# Side-chain changes in a minibinder against ISPg7 transposase

The target was ISPg7 transposase from Bacteroidales, possibly a single domain of it. All structures and binding changes here were predicted by computation, not observed in experiments.

Target sequence: MLKRTSKQLSMFSSLEDMLSHQHPLFQLSNKINWERFENAFSPLYCSNNARPAHPIRLMCGLLILKHLRNVSDEMVVSQWSENAYYQYFCGGLEFMPKQPCDASELVHFRNRIGEEGMELILAESIRVNTDYDNEDAINVLLAAAAYNFKKAMRVLLYLIKRINIELVSNIELVSTNFMLKYSF

Starting binder: SFFEQFLENARVNLPLFEKVFETGKYNPALFQEALSSYKEFLRVLGPEADEFLRQAEELERRFREAVQ

Predicted complex (target, then binder):
């Protein structure tokens, strides 16, 4: 039974009631489709033999915050314990003055979701940032852009190299088939 | 072709860098890293992307002046 952790509903004071709704992280938190991550990543834990040690929203939130602030895994985990907006962003209902996880859990989570998982997190962050007037939203876009161009460059270089290998390998073959494929 | 798709990606993203720069609401280190990555991608694309590269280099010059 791998289920997402539901946000607790309470009549008592909550992070949502205490925090400024004008804060960029508050706004970004409410724009992100967190269920998209839950749906994509829950299956990676396989029923019965694996389960998330921590809520998927916590792990995804920490990864987004880490890139937004350009800090280490250790630093983002430490900052979370001191920052109520980080806790709200990661799905927290009430302030908890303790680290949410060990920093090594972020490494494990990143390995589990792979490059495709990171791309999904970044793509959702881009989707929700449409007005370019929020510093945190802009910094998500910039972090995503840096990642995407580095990946795009690696893919392009791989394709160019593969085409060059095929061209060299096919010099002999192309000489026999050239009239059929490239003649007009 | 994959080349034309990458070139279209380059074309679409240059105005986004311009728009972000105009806001002034960016982390300078992140802007520099993203712009540098974009420029390297443009260089790999080759001469068809040279106009985008020139514009990205001009934007980088303006960025460096703005953060002094």
């Amino acid at each position: 039974m791998l289920k997402r952790t539901s946000k607790q509903l309470s009549m008592f004071s909550s992070l949502e009631d205490m925090l400024s709704h004008q804060h960029p992280l508050f706004q970004l938190s409410n724009k992100i489709n967190w269920e998209r991550f839950e749906n994509a990543f829950s299956p990676l834990y396989c029923s019965n033999n694996a389960r998330p040690a921590h809520p998927i929203r916590l792990m995804c939130g920490l990864l987004i915050l880490k890139h937004l602030r350009n800090v280490s895994d250790e630093m983002v985990v430490s900052q979370w314990s001191e920052n109520a907006y980080y806790q709200y962003f990661c799905g927290g209902l009430e302030f908890m003055p303790k680290q949410p996880c060990d920093a090594s859990e972020l490494v494990h989570f990143r390995n589990r979701i792979g490059e495709e998982g990171m791309e999904l997190i970044l793509a959702e962050s881009i989707r929700v940032n449409t007005d370019y007037d929020n510093e945190d939203a802009i910094n998500v876009l910039l972090a995503a852009a840096a990642y995407n161009f580095k990946k795009a460059m690696r893919v392009l270089l791989y394709l160019i190299k593969r085409i060059n290998i095929e061209l060299v390998s096919n010099i002999e073959l192309v000489s026999t088939n050239f009239m059929l494929k490239y003649s007009f | 072709s994959f080349f034309e798709q990458f070139l279209e990606n380059a074309r679409v993203n240059l105005p986004l860098f311009e728009k972000v720069f105009e806001t002034g609401k960016y982390n300078p280190a992140l802007f520099q890293e993203a712009l540098s990555s974009y420029k390297e991608f443009l260089r790999v694309l080759g001469p068809e992307a040279d106009e985008f590269l020139r514009q990205a280099e001009e934007l980088e010059r303006r960025f460096r002046e703005a953060v002094q």

The 68-residue binder laid its first two helices along a largely hydrophobic helical stretch of the target. At one end, binder Val20, Leu30, Phe31 and Ala34 surrounded target Leu142. In the middle, binder Asn13, Phe17, Tyr38 and Phe41 met target Phe149, while binder Glu33 formed a salt bridge with target Lys150. At the other end, binder Phe2, Phe6, Val44 and Leu45 covered target Leu156.

Each design was compared with the template, the best design up to that point, initially the starting binder.

## Design 1

N9W/N27L was predicted to destabilize the complex severely. Binder Asn9 had grazed target Phe149, and the backbone of loop residue Asn27 had hydrogen-bonded to target Asn139. Tryptophan adds bulk, and leucine removes a polar group that may have supported the loop, but no reliable pose emerged to test either explanation.

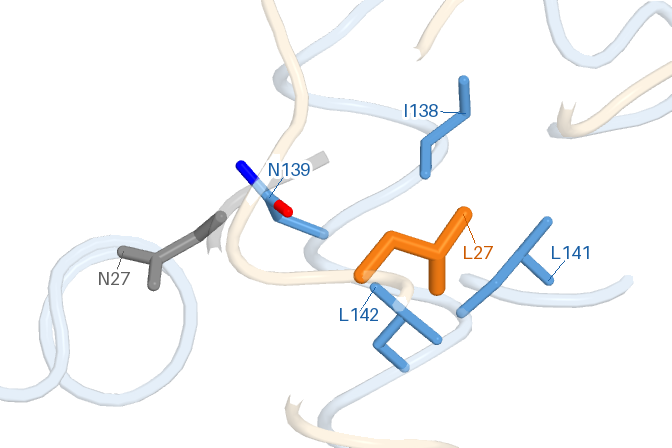
N27L overlaid on the template's pose near target Asn139 and Leu142, with the old side chain gray, the new one orange and target residues blue. Throughout, dashed lines are the polar contacts of just the one model drawn; some don't hold up in repeat predictions, and the text doesn't count them.

## Design 2

F6I/L16F left predicted affinity about the same. Binder Phe6 had packed against target Ala152, Val155 and Leu156, contacts the smaller isoleucine gave up. Meanwhile, Phe16 reached target Tyr132, Leu141 and Leu142, where leucine had only brushed Tyr132. Gain and loss may have cancelled, and the template was kept.

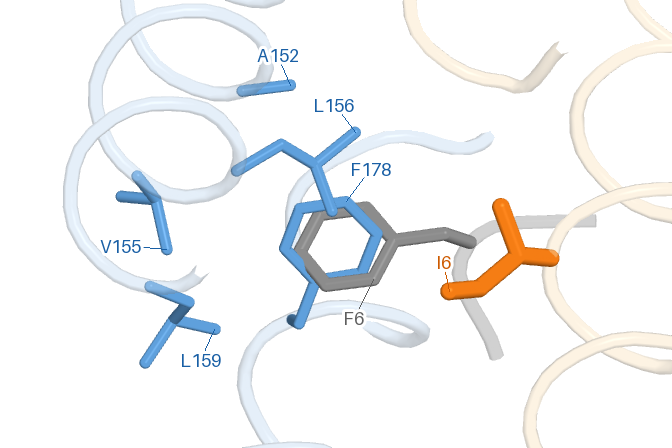
F6I with target Ala152, Val155 and Leu156.

## Design 3

With F17G/T23S/N27S/L30K, predicted affinity was much lower. The binding mode became uncertain, and no single change could be blamed. Glycine removed the binder ring that had met target Phe149, serine trimmed Thr23 beside target Ile138, and lysine put a charge where Leu30 had covered target Leu142.

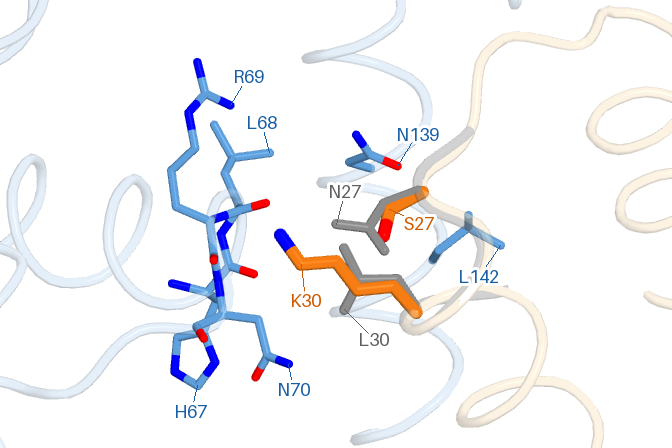
L30K and N27S overlaid on the template's pose near target Asn70, Asn139 and Leu142.

## Design 4

F6V/L30M/A34E/F41L was predicted to destabilize the complex greatly. All four binder positions had made nonpolar contacts, and the variant could not be placed with confidence. A34E was a plausible cause, since alanine had fitted against target Leu142 and Ala146, a poor setting for a larger, charged side chain.

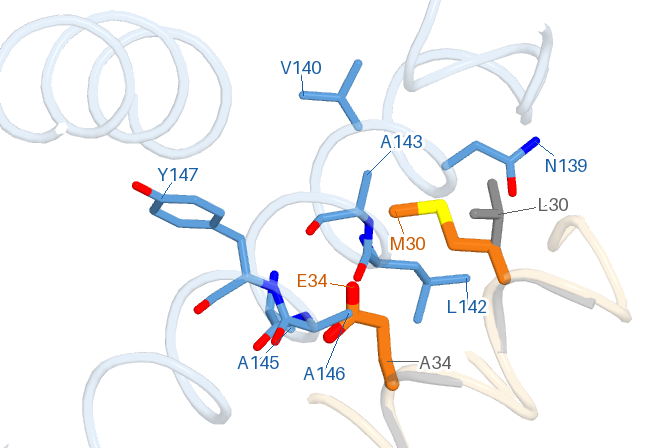
L30M and A34E overlaid on the template's pose near target Leu142 and Ala146.

## Design 5

Predicted affinity fell sharply with F6M/L16I/Y38E. Binder Tyr38 had rested on target Phe149, and glutamate may have been a poor partner for that nonpolar ring. With no dependable pose, its effect could not be separated from the two hydrophobic swaps in helix 1.

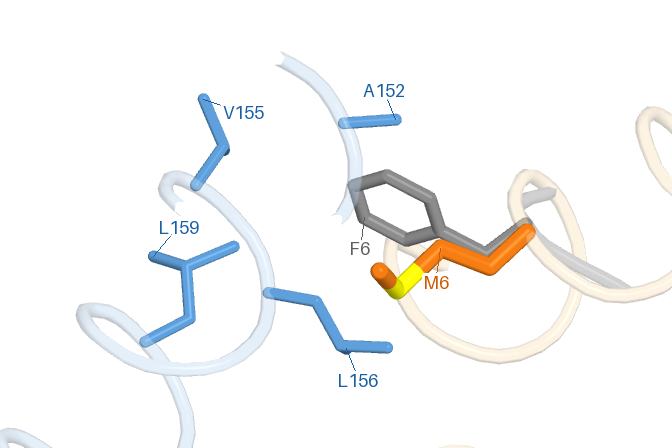
F6M overlaid on the template's pose near target Ala152, Val155 and Leu156.

## Design 6

F6Q/K25R/S37P/L45F gave lower predicted affinity. Binder Phe6 and Leu45 had both contacted target Leu156, and Lys25 had lain against target Glu135. Arginine preserved the charge, but proline at position 37 may have distorted helix 2 beside target Phe149 and Lys150. The new contacts remained uncertain.

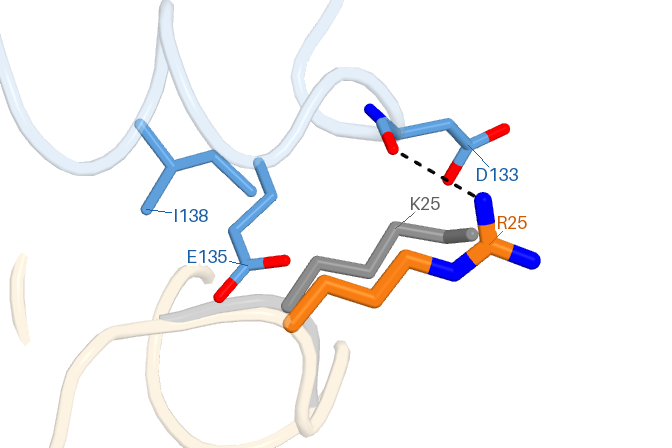
K25R with target Asp133, Glu135 and Ile138.

## Design 7

N27D/E33D/Y38M was predicted to stabilize the complex. Binder Asp27 kept the backbone hydrogen bond to target Asn139. Asp33 retained the salt bridge to target Lys150 but no longer packed on Ala146, and Met38 took over the contact with target Phe149. Binder Lys25, Ser37 and Phe41 gained contacts with target Asp133, Lys150 and Met153, respectively, while two contacts at the far end were lost.

A shorter acid and a flexible hydrophobic side chain may have let helix 2 settle better, though no change was isolated. This design became the template.

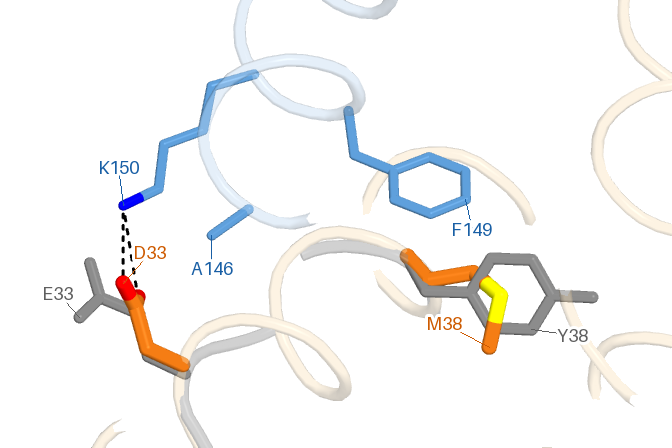
E33D and Y38M with target Ala146, Phe149 and Lys150.

## Design 8

K25M/L30Y was predicted to destabilize the complex. Binder Lys25 had hydrogen-bonded to the backbone of target Asp133, which a methionine side chain cannot do. Tyrosine may also have been too large for Leu30's place against target Asn139 and Leu142. The pose was too uncertain to confirm either idea.

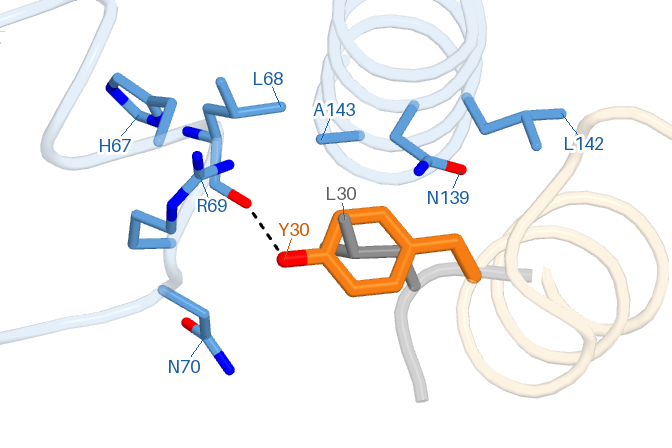
L30Y with target Asn70, Asn139 and Leu142.

## Design 9

Predicted affinity was much higher with R11Q/S37A. Neither arginine nor glutamine at binder position 11 touched the target consistently, and Ala37 packed on target Lys150 as serine had. The contacts therefore did not explain the gain. Alanine favors helices more than serine does and may have steadied helix 2. Both changes entered the template.

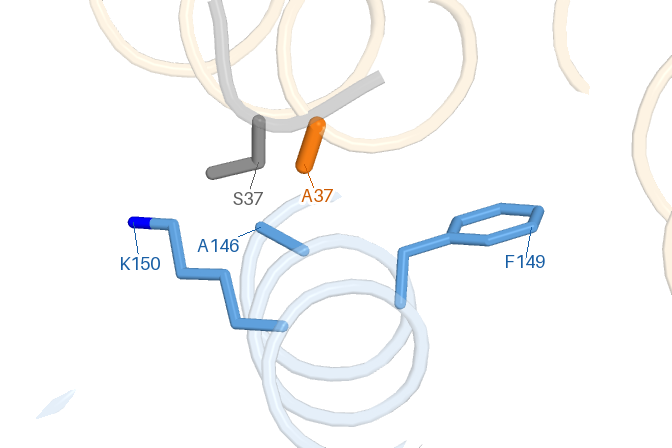
S37A with target Ala146, Phe149 and Lys150.

## Design 10

F3R/E57D made little difference to predicted affinity. Binder Phe3 had packed on target Leu156 in the template, and arginine dropped that contact, suggesting it was dispensable. Position 57, in helix 3, made no lasting target contact with either acid. The template stayed.

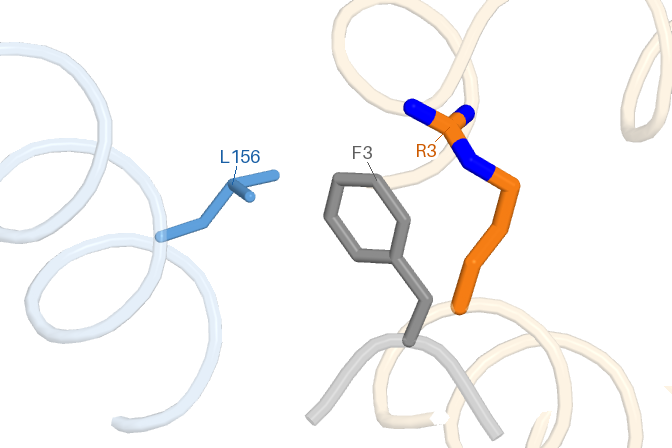
F3R with target Leu156.

## Design 11

F6A/V12K/F41L/E57D raised predicted affinity. Binder positions 6 and 41 both lost contact with target Leu156, as did Leu45, but Leu41 still packed on target Phe149, Ala152 and Met153. Binder Phe2 gained contacts with target Ala152 and Leu156, perhaps using room freed by the smaller side chains. Positions 12 and 57 remained outside the interface.

All four changes were carried forward, with no individual credit assignable. The presence of F41L here showed that it need not have caused the predicted loss in design 4.

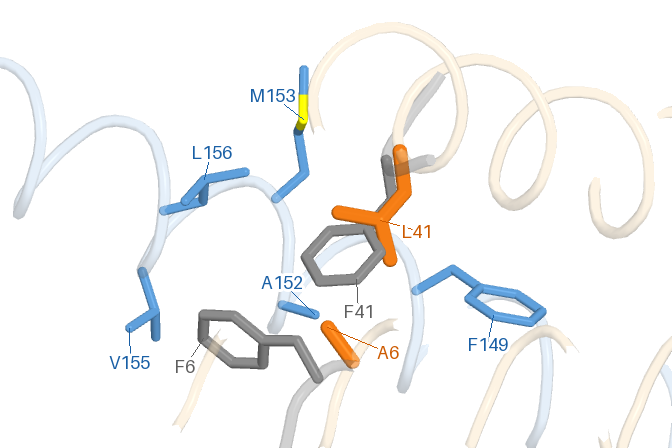
F41L and F6A with target Phe149, Ala152, Met153 and Leu156.

## Design 12

F2L/N9H/Y26F was predicted to destabilize the complex strongly. Binder Phe2 had spanned target Ala152, Val155, Leu156 and Leu159, whereas Asn9 and Tyr26 had made only glancing contacts. With Phe6 already gone, leucine may have been too small to cover this patch, though no trustworthy pose was obtained.

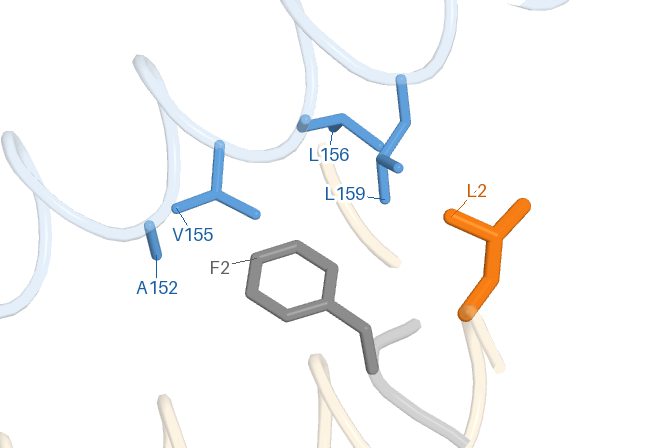
F2L overlaid on the template's pose near target Ala152, Val155, Leu156 and Leu159.

## Design 13

Predicted affinity was essentially unchanged by S36D/P47S/Q55R. None of these binder positions, in helices 2 and 3, touched the target steadily before or after, which probably explained the tolerance for new charges. The changes were not kept.

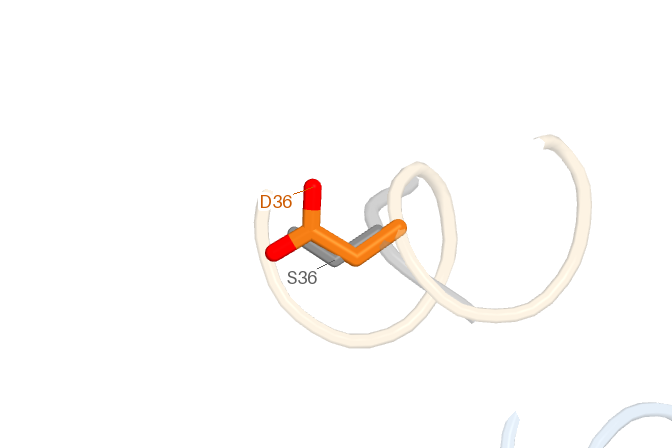
S36D, with no target residue close enough to be drawn.

## Design 14

A10S/T23K/Y26W/L30Q lowered predicted affinity substantially. Binder Ser10 lost alanine's light touch on target Phe149, and Lys23 only brushed target Ile138, where threonine had packed. Trp26 remained peripheral. Gln30 still met target Asn139 and Leu142, but brought a polar amide to the leucine.

Although binder Ala37 gained contact with target Phe149, Phe17 lost target Ala145, Val20 lost target Ile138, and Lys25 lost its hydrogen bond to target Asp133. Helix 1 and the loop appeared to have loosened, and the design was set aside.

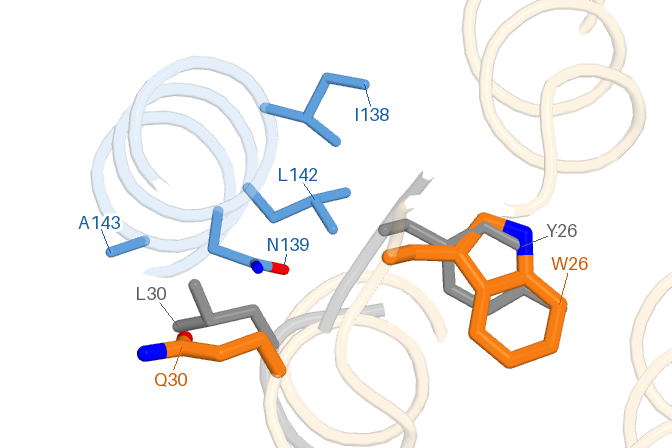
L30Q and Y26W, with the old binder overlaid on the new pose, near target Ile138, Asn139 and Leu142.

## Design 15

S36D/P47S had no appreciable effect on predicted affinity. Both binder positions again lacked steady contacts, and a new contact between binder Thr23 and target Tyr132 brought no evident benefit. Comparison with design 13 suggested that Q55R also mattered little. The template was retained.

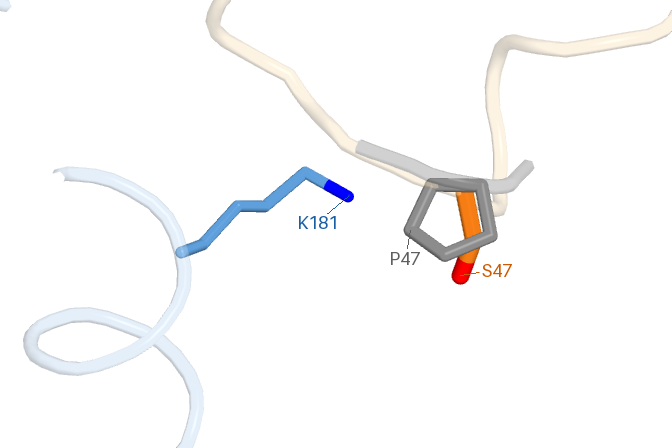
P47S with target Lys181.

## The final design and what the target favors

Design 11 was the best overall, carrying F6A/R11Q/V12K/N27D/E33D/S37A/Y38M/F41L/E57D. Its interface was modelled with confidence, and its predicted affinity was far higher than the starting binder's.

Final binder: SFFEQALENAQKNLPLFEKVFETGKYDPALFQDALSAMKELLRVLGPEADEFLRQADELERRFREAVQ

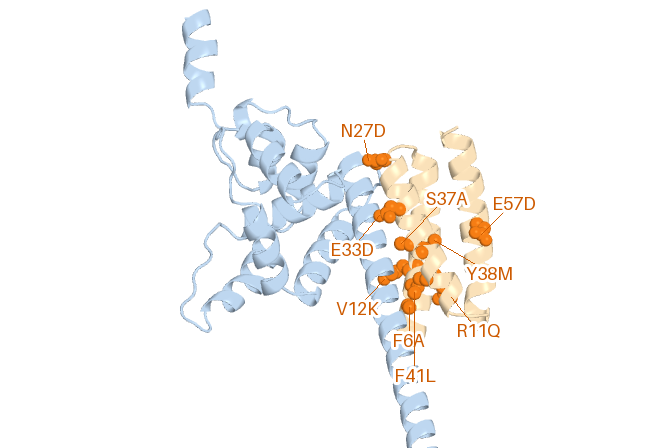
The final complex, with the target pale blue, the binder pale orange and side chains that differ from the start as orange spheres.

The predictions favored hydrophobic cover along the target helix: binder Val20, Leu30, Phe31 and a small Ala34 around target Leu142; Met38 and Leu41 on target Phe149; and an aromatic Phe2 across target Ala152 to Leu159. Binder Phe17 and Val44 filled out this surface, while position 6 did not need a ring. Polar contacts flanked it, with binder Lys25 bonding to the backbone of target Asp133, the backbone of binder Asp27 to target Asn139, and an acid at position 33 pairing with target Lys150.

Because changes always came in groups, the cautions are inferences. The predictions argued against charge at binder positions 34 and 38, proline in place of the helix-friendly alanine at 37, and shrinking Phe2 or Phe17. They also favored leaving Leu30 alone, since every design that replaced it had lower predicted affinity.